Side-chain replacements in a nanobody modelled against Cx9C motif-containing protein 4

The starting design is a nanobody (VHH) that sits against helices and an adjoining loop of mitochondrial Cx9C motif-containing protein 4 from leotiomyceta. All structures and binding outcomes described here are computed rather than measured.

Target sequence: MVSRANTSAWNAADSPQGVKDDLKTDPPCHSRACAIQDCLQKSNYSEDKCRSQVDALYECCNEFYKQNGDSASTVSCPKVSLLRLKMKQRAQGL

Starting design: QVQLVESGGGMVQPGGSLRLSCAASGFTFINADISWVRRAPGKGPEWVSTILRRSTEASYADSVKGRFTISRDNAKNTLYLQMNSLKPEDTALYYCARVLFPSGAGGYDHWGQGTQVTVSS

Folding the sequences together gives this model.
Amino acid sequence: MVSRANTSAWNAADSPQGVKDDLKTDPPCHSRACAIQDCLQKSNYSEDKCRSQVDALYECCNEFYKQNGDSASTVSCPKVSLLRLKMKQRAQGL
Amino acid sequence: QVQLVESGGGMVQPGGSLRLSCAASGFTFINADISWVRRAPGKGPEWVSTILRRSTEASYADSVKGRFTISRDNAKNTLYLQMNSLKPEDTALYYCARVLFPSGAGGYDHWGQGTQVTVSS
């Protein structure tokens, strides 16, 4: 019952708007930046083992800039120009 | 052991130019994204520019666009920053840093000792 009162968190975690919840943290996208650090600590700082967490951050950052404009900033996200170059390179397998 | 060693800093008047170098060793340089980051007196780190691994593509902070150019020589394991049209606000200790993942707050795992750039009349 008290756990059932948290169904809003359950719905947010399972819904297509999961990135929208991560945009509402302070700073925006903070939880995804933390997830990368957690992964690096568990993998002895092997970035290639944390690629999915990095890509998840970039997804959040891309949406952040779409909603707030290219001149916005958050400490969780690289500048928009670097983000776009890096996402392009990552799509090519690098 | 990863090493990054910056050099080329100095004193210059406004409007002047400097070229910074960063000698890298202890890792496969061509497979790394490398950044220039600067710290002005009394301030935290400020991202300046990043050049991507296996690429000539680079991105710059708005404050340095059109004036600074980052480049890499993978044969010499050396990163460069050509700084033109220098302004007093460019005064800082300049670091090169190896990037694990780009973020606004960092994502760097190694830095050099820094090289001081001072722009004043």

Numbering is sequential along each chain and follows no antibody scheme. The binder's CDR2 and framework Trp47 cover the target from Lys79 to Gln89, while Asp33 in CDR1 forms a salt bridge with target Lys86. CDR3 rests on a hydrophobic surface that includes target Ile36, Leu40 and Tyr58, and its backbone pairs with the target loop at Val75 and Cys77. Each mutant is made from the running best and compared with it.

Replacing Arg53 with Tyr in CDR2 is predicted to destabilize the complex greatly. The arginine lies near the like charge of target Lys86 and makes a backbone hydrogen bond to Gln89. Tyrosine removes that charge and packs against target Gln89 and Leu94, but the hydrogen bond disappears, apparently a poor exchange.

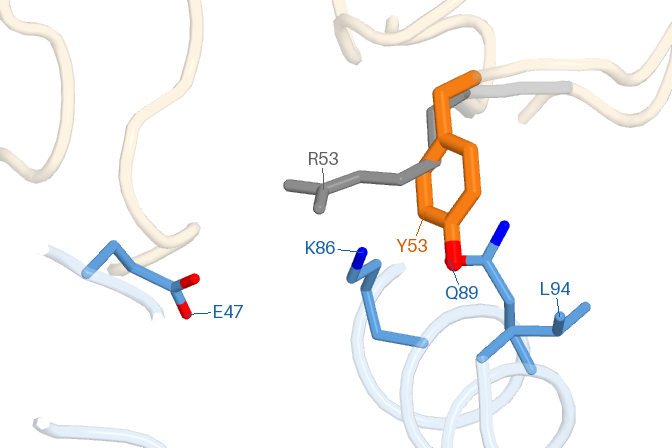
Arg53 to Tyr, with the old side chain in gray, the new one in orange and target Glu47, Lys86, Gln89 and Leu94 in blue. These views use one predicted model apiece and draw its polar contacts as dashes; the description keeps to bonds found in a majority of the models.

With Pro102 to Phe and Gly104 to Glu together in CDR3, predicted binding is improved, and this mutant becomes the running best. Phe102 keeps the proline's contacts with target Tyr58, Pro78 and Leu82, reaches Lys86 and adds a backbone hydrogen bond to Tyr58. Glu104 retains the backbone pairing and adds packing against target Val75. The fuller packing may outweigh contacts lost at binder Ser59 and Ala105, although neither replacement can be credited alone.

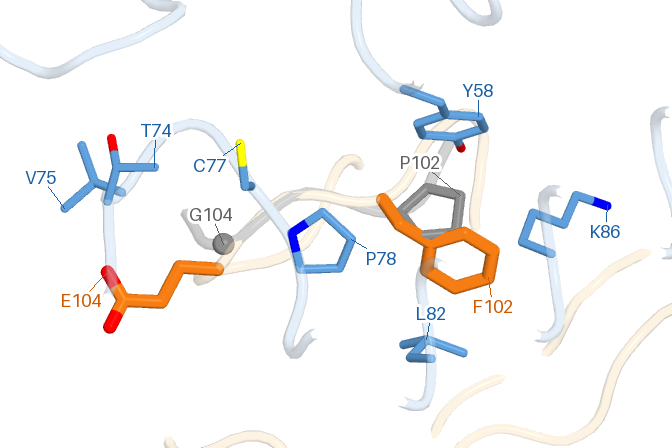
Pro102 to Phe and Gly104 to Glu, with target Tyr58, Val75, Cys77, Pro78, Leu82 and Lys86.

Arg53 to Thr sharply reduces predicted binding. In the running best, the arginine now forms a salt bridge with target Glu47, despite the nearby Arg51 and Lys86. Threonine preserves the backbone hydrogen bond to target Gln89, so the loss of the long, charged side chain is the likely cost.

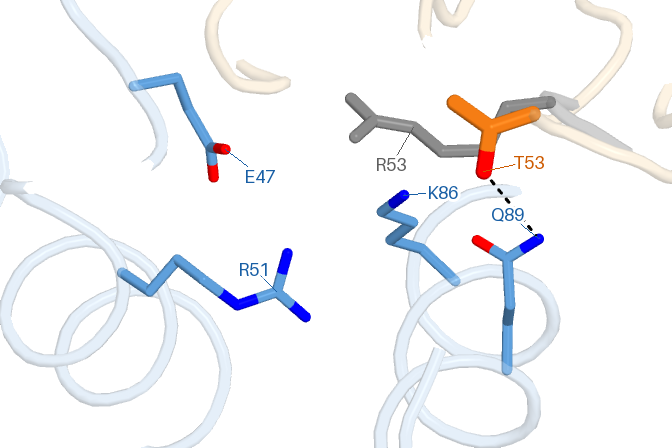
Arg53 to Thr beside target Glu47, Arg51, Lys86 and Gln89.

A mutant combining Asp33 to Arg with Phe102 to Trp is predicted to destabilize the complex severely. Its placement on the target is too uncertain for contacts to be read. Reversing the charge opposite target Lys86 could cause repulsion, and tryptophan could crowd the space by Tyr58, but the two effects cannot be separated.

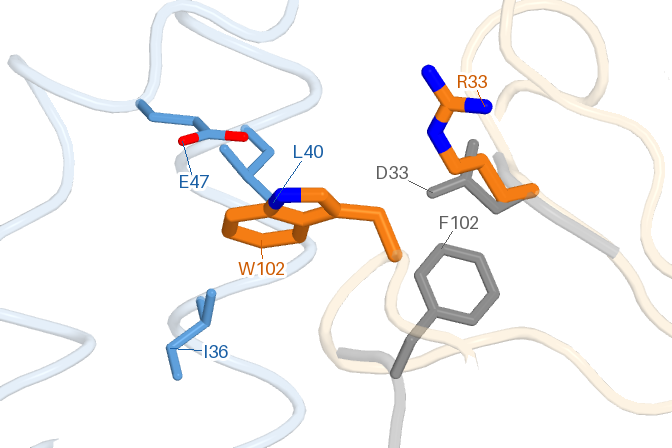
Asp33 to Arg and Phe102 to Trp, with the old binder laid onto the new pose and target Ile36, Leu40 and Glu47 drawn.

Leu100 to Thr in CDR3 leaves predicted binding essentially unchanged and is not kept. Leucine rests against target Leu40, whereas threonine only grazes Leu40 and Glu47. Elsewhere, binder Phe101 gains contact with target Gln37, and binder Glu57 loses its packing against Leu85. The leucine's bulk appears to matter little.

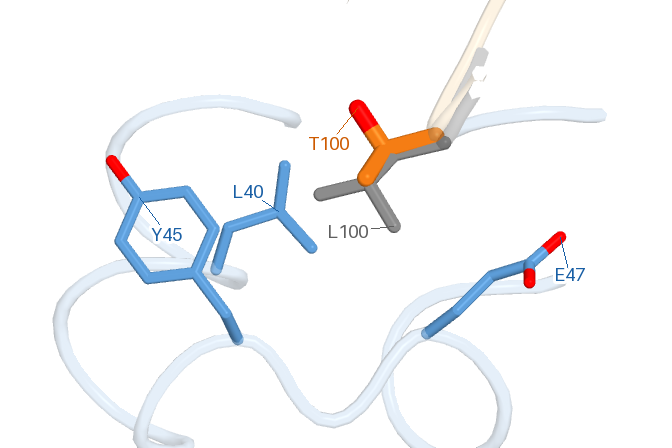
Leu100 to Thr near target Leu40, Tyr45 and Glu47.

Predicted binding is reduced by Ser103 to Ala, also in CDR3. Serine sits against target Ser76, while alanine makes only faint contact with the loop from Val75 to Pro78. Without the hydroxyl, the side chain may be too small to fit this loop closely.

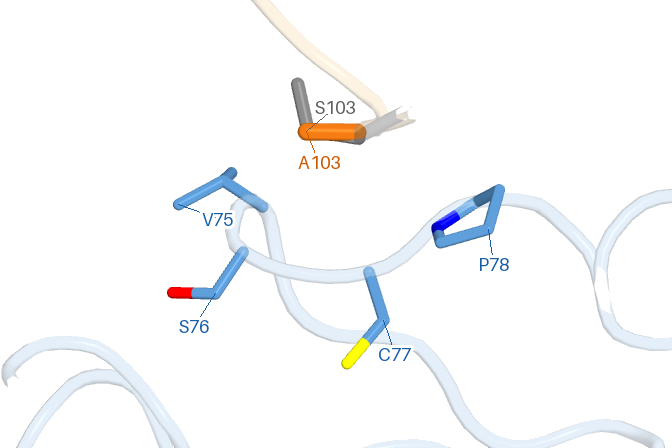
Ser103 to Ala alongside target Val75, Ser76, Cys77 and Pro78.

Arg53 to Gly is predicted to destabilize the complex strongly. As with threonine, the backbone bond to target Gln89 survives and the salt bridge to Glu47 is lost. Aromatic, small polar and absent side chains all fare badly here, which suggests a need for arginine's reach and charge.

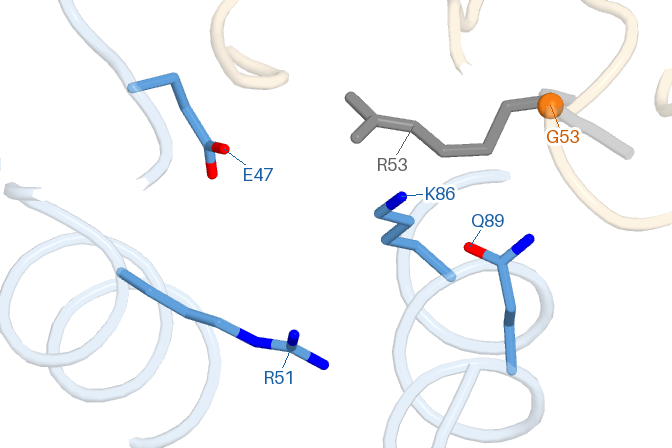
Arg53 to Gly with target Glu47, Arg51, Lys86 and Gln89.

Changing Phe101 to Tyr in CDR3 is predicted to stabilize the complex, and the replacement is carried forward. The ring still lies against target Ile36, Leu40 and Val54, and the residue now also touches Leu57 and hydrogen bonds to Gln37. Tyrosine plausibly suits a hydrophobic patch with a polar rim.

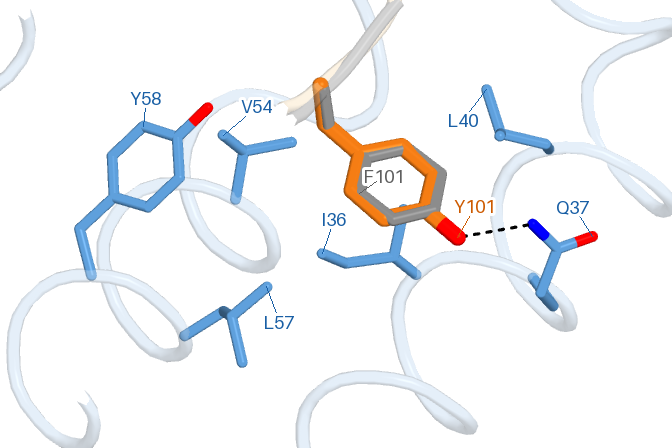
Phe101 to Tyr among target Ile36, Gln37, Leu40, Val54, Leu57 and Tyr58.

Ser103 to Thr improves predicted binding and joins the running best. Both residues contact target Ser76, and binder Tyr101 loses its contact with Leu57, so the contacts alone do not explain the gain. Threonine keeps the hydroxyl, and its branched side chain may fit more snugly or steady CDR3.

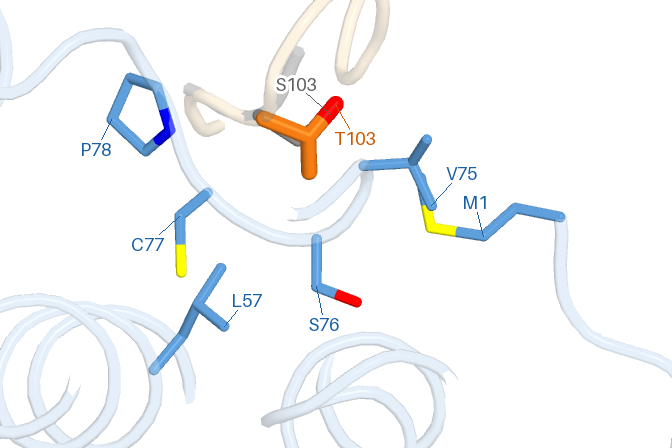
Ser103 to Thr with target Leu57 and the loop from Val75 to Pro78.

When Tyr101 is returned to Phe, predicted binding is about the same, and the running best keeps tyrosine. The hydrogen bond to target Gln37 goes, the packing against Ile36, Leu40 and Val54 stays, and binder Arg54 gains contact with target Leu94. With Thr103 present, the tyrosine hydroxyl seems dispensable, or the new contact offsets its loss.

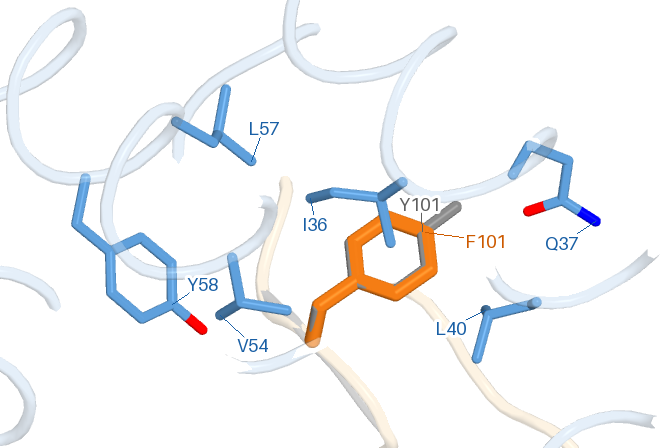
Tyr101 to Phe facing target Ile36, Gln37, Leu40 and Val54.

The replacement of Glu104 with Val is predicted to destabilize the complex. Valine keeps the packing and backbone hydrogen bond with target Val75 but loses the backbone bond to Cys77, even as binder Arg54 reaches target Leu94. Branching close to the main chain may disturb the pairing at this position.

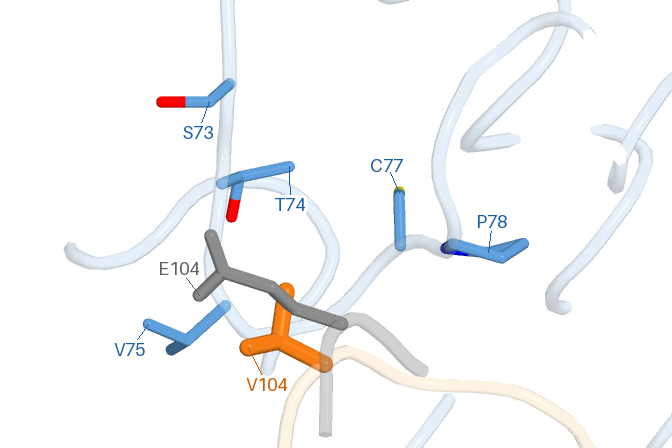
Glu104 to Val beside target Ser73, Thr74, Val75, Cys77 and Pro78.

For Asp33 to Tyr, predicted binding is greatly reduced. No reliable binding arrangement emerges, so the new contacts are unknown. A bulky neutral ring cannot reproduce the salt bridge with target Lys86, which suggests that this charge pair helps anchor the nanobody.

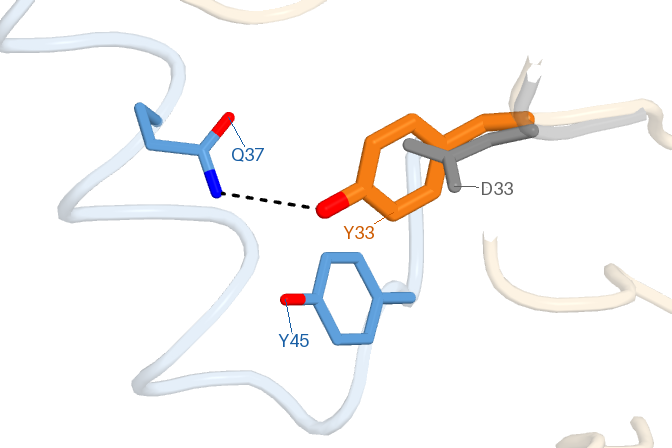
Asp33 to Tyr, with the old binder laid onto the new pose and target Gln37 and Tyr45 drawn.

Leu52 to Trp in CDR2 is predicted to destabilize the complex by a wide margin. Leucine fits against Leu85, Lys86 and Gln89 on a target helix, whereas the mutant cannot be positioned with confidence. The indole is probably too large for that space.

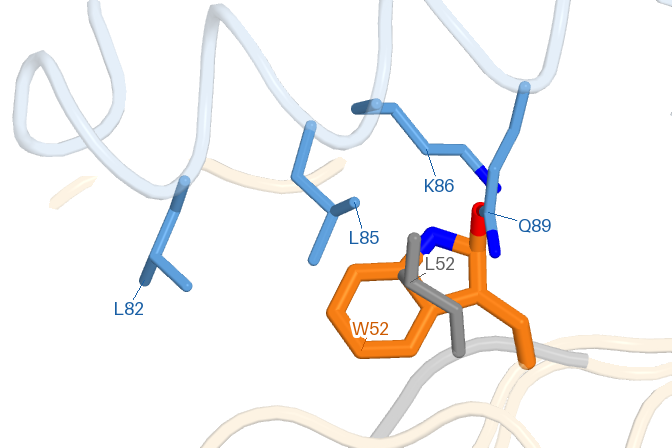
Leu52 to Trp with target Leu82, Leu85, Lys86 and Gln89.

Phe102 to Tyr has no appreciable effect on predicted binding, and phenylalanine is retained. Either ring contacts target Tyr58, Pro78, Leu82 and Lys86, and the backbone bond to Tyr58 persists. Binder Arg54 again picks up target Leu94, but the added hydroxyl appears to find no partner.

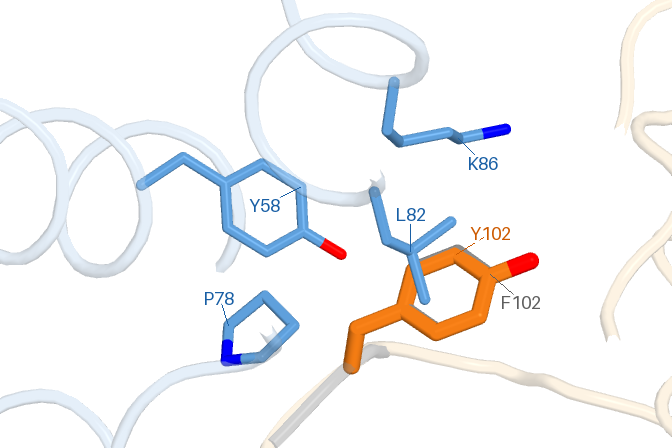
Phe102 to Tyr among target Tyr58, Pro78, Leu82 and Lys86.

Together, Tyr101 to Ala and Thr103 to Lys reduce predicted binding drastically. The model gives no dependable placement for this mutant. Alanine removes the ring that covers target Ile36, Leu40 and Val54, while lysine puts a long, charged chain where threonine meets Ser76. Either or both could be responsible.

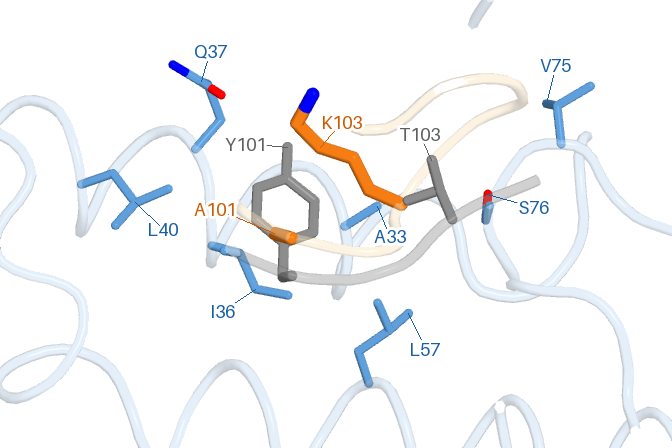
Tyr101 to Ala and Thr103 to Lys, with target Ile36, Gln37, Leu40, Leu57, Val75 and Ser76.

Pairing Thr103 to Ala with Glu104 to Gly is predicted to destabilize the complex. Alanine merely brushes the target loop, and glycine keeps the backbone pairing but gives up packing against Val75. The salt bridge from binder Asp62 to target Lys79 also goes, and contacts regained by binder Glu57, Tyr101 and Ala105 do not appear to compensate. Alanine at 103 is unfavorable in the earlier single mutant, so glycine's share remains uncertain.

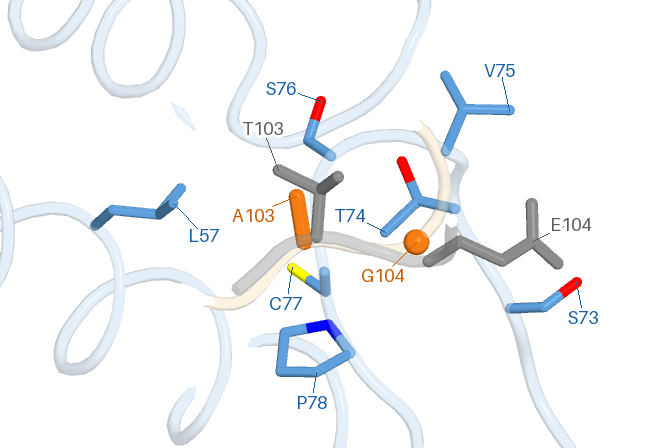
Thr103 to Ala and Glu104 to Gly along the target loop from Ser73 to Pro78.

The best design overall carries Tyr101, Phe102, Thr103 and Glu104, all in CDR3. Its predicted binding is greatly improved over the starting design, and its interface is modelled with confidence.

Final design: QVQLVESGGGMVQPGGSLRLSCAASGFTFINADISWVRRAPGKGPEWVSTILRRSTEASYADSVKGRFTISRDNAKNTLYLQMNSLKPEDTALYYCARVLYFTEAGGYDHWGQGTQVTVSS

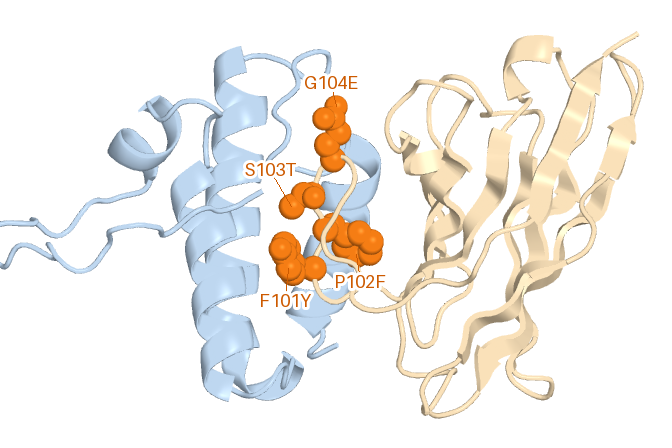
The whole final complex, with the target in pale blue, the binder in pale orange and side chains that differ from the start as orange spheres.

Against this target, the predictions favor two aromatic residues in CDR3, each either Phe or Tyr: one at 101 over target Ile36, Leu40 and Val54, and one at 102 against Tyr58, Pro78, Leu82 and Lys86. They favor a small hydroxyl-bearing residue at 103, preferably Thr, beside target Ser76, and a residue at 104, such as Glu, that preserves backbone pairing with Val75 and Cys77. Position 100 accepts either Leu or Thr.

Outside CDR3, the predictions favor keeping binder Asp33 opposite target Lys86, Arg53 within reach of target Glu47, and the moderately sized Leu52 against the target helix. They disfavor bulky rings at 33 or 52, loss of the arginine at 53, alanine at 103 and valine at 104. Arg33 with Trp102, and Ala101 with Lys103, are strongly disfavored as pairs, although their individual effects remain unresolved.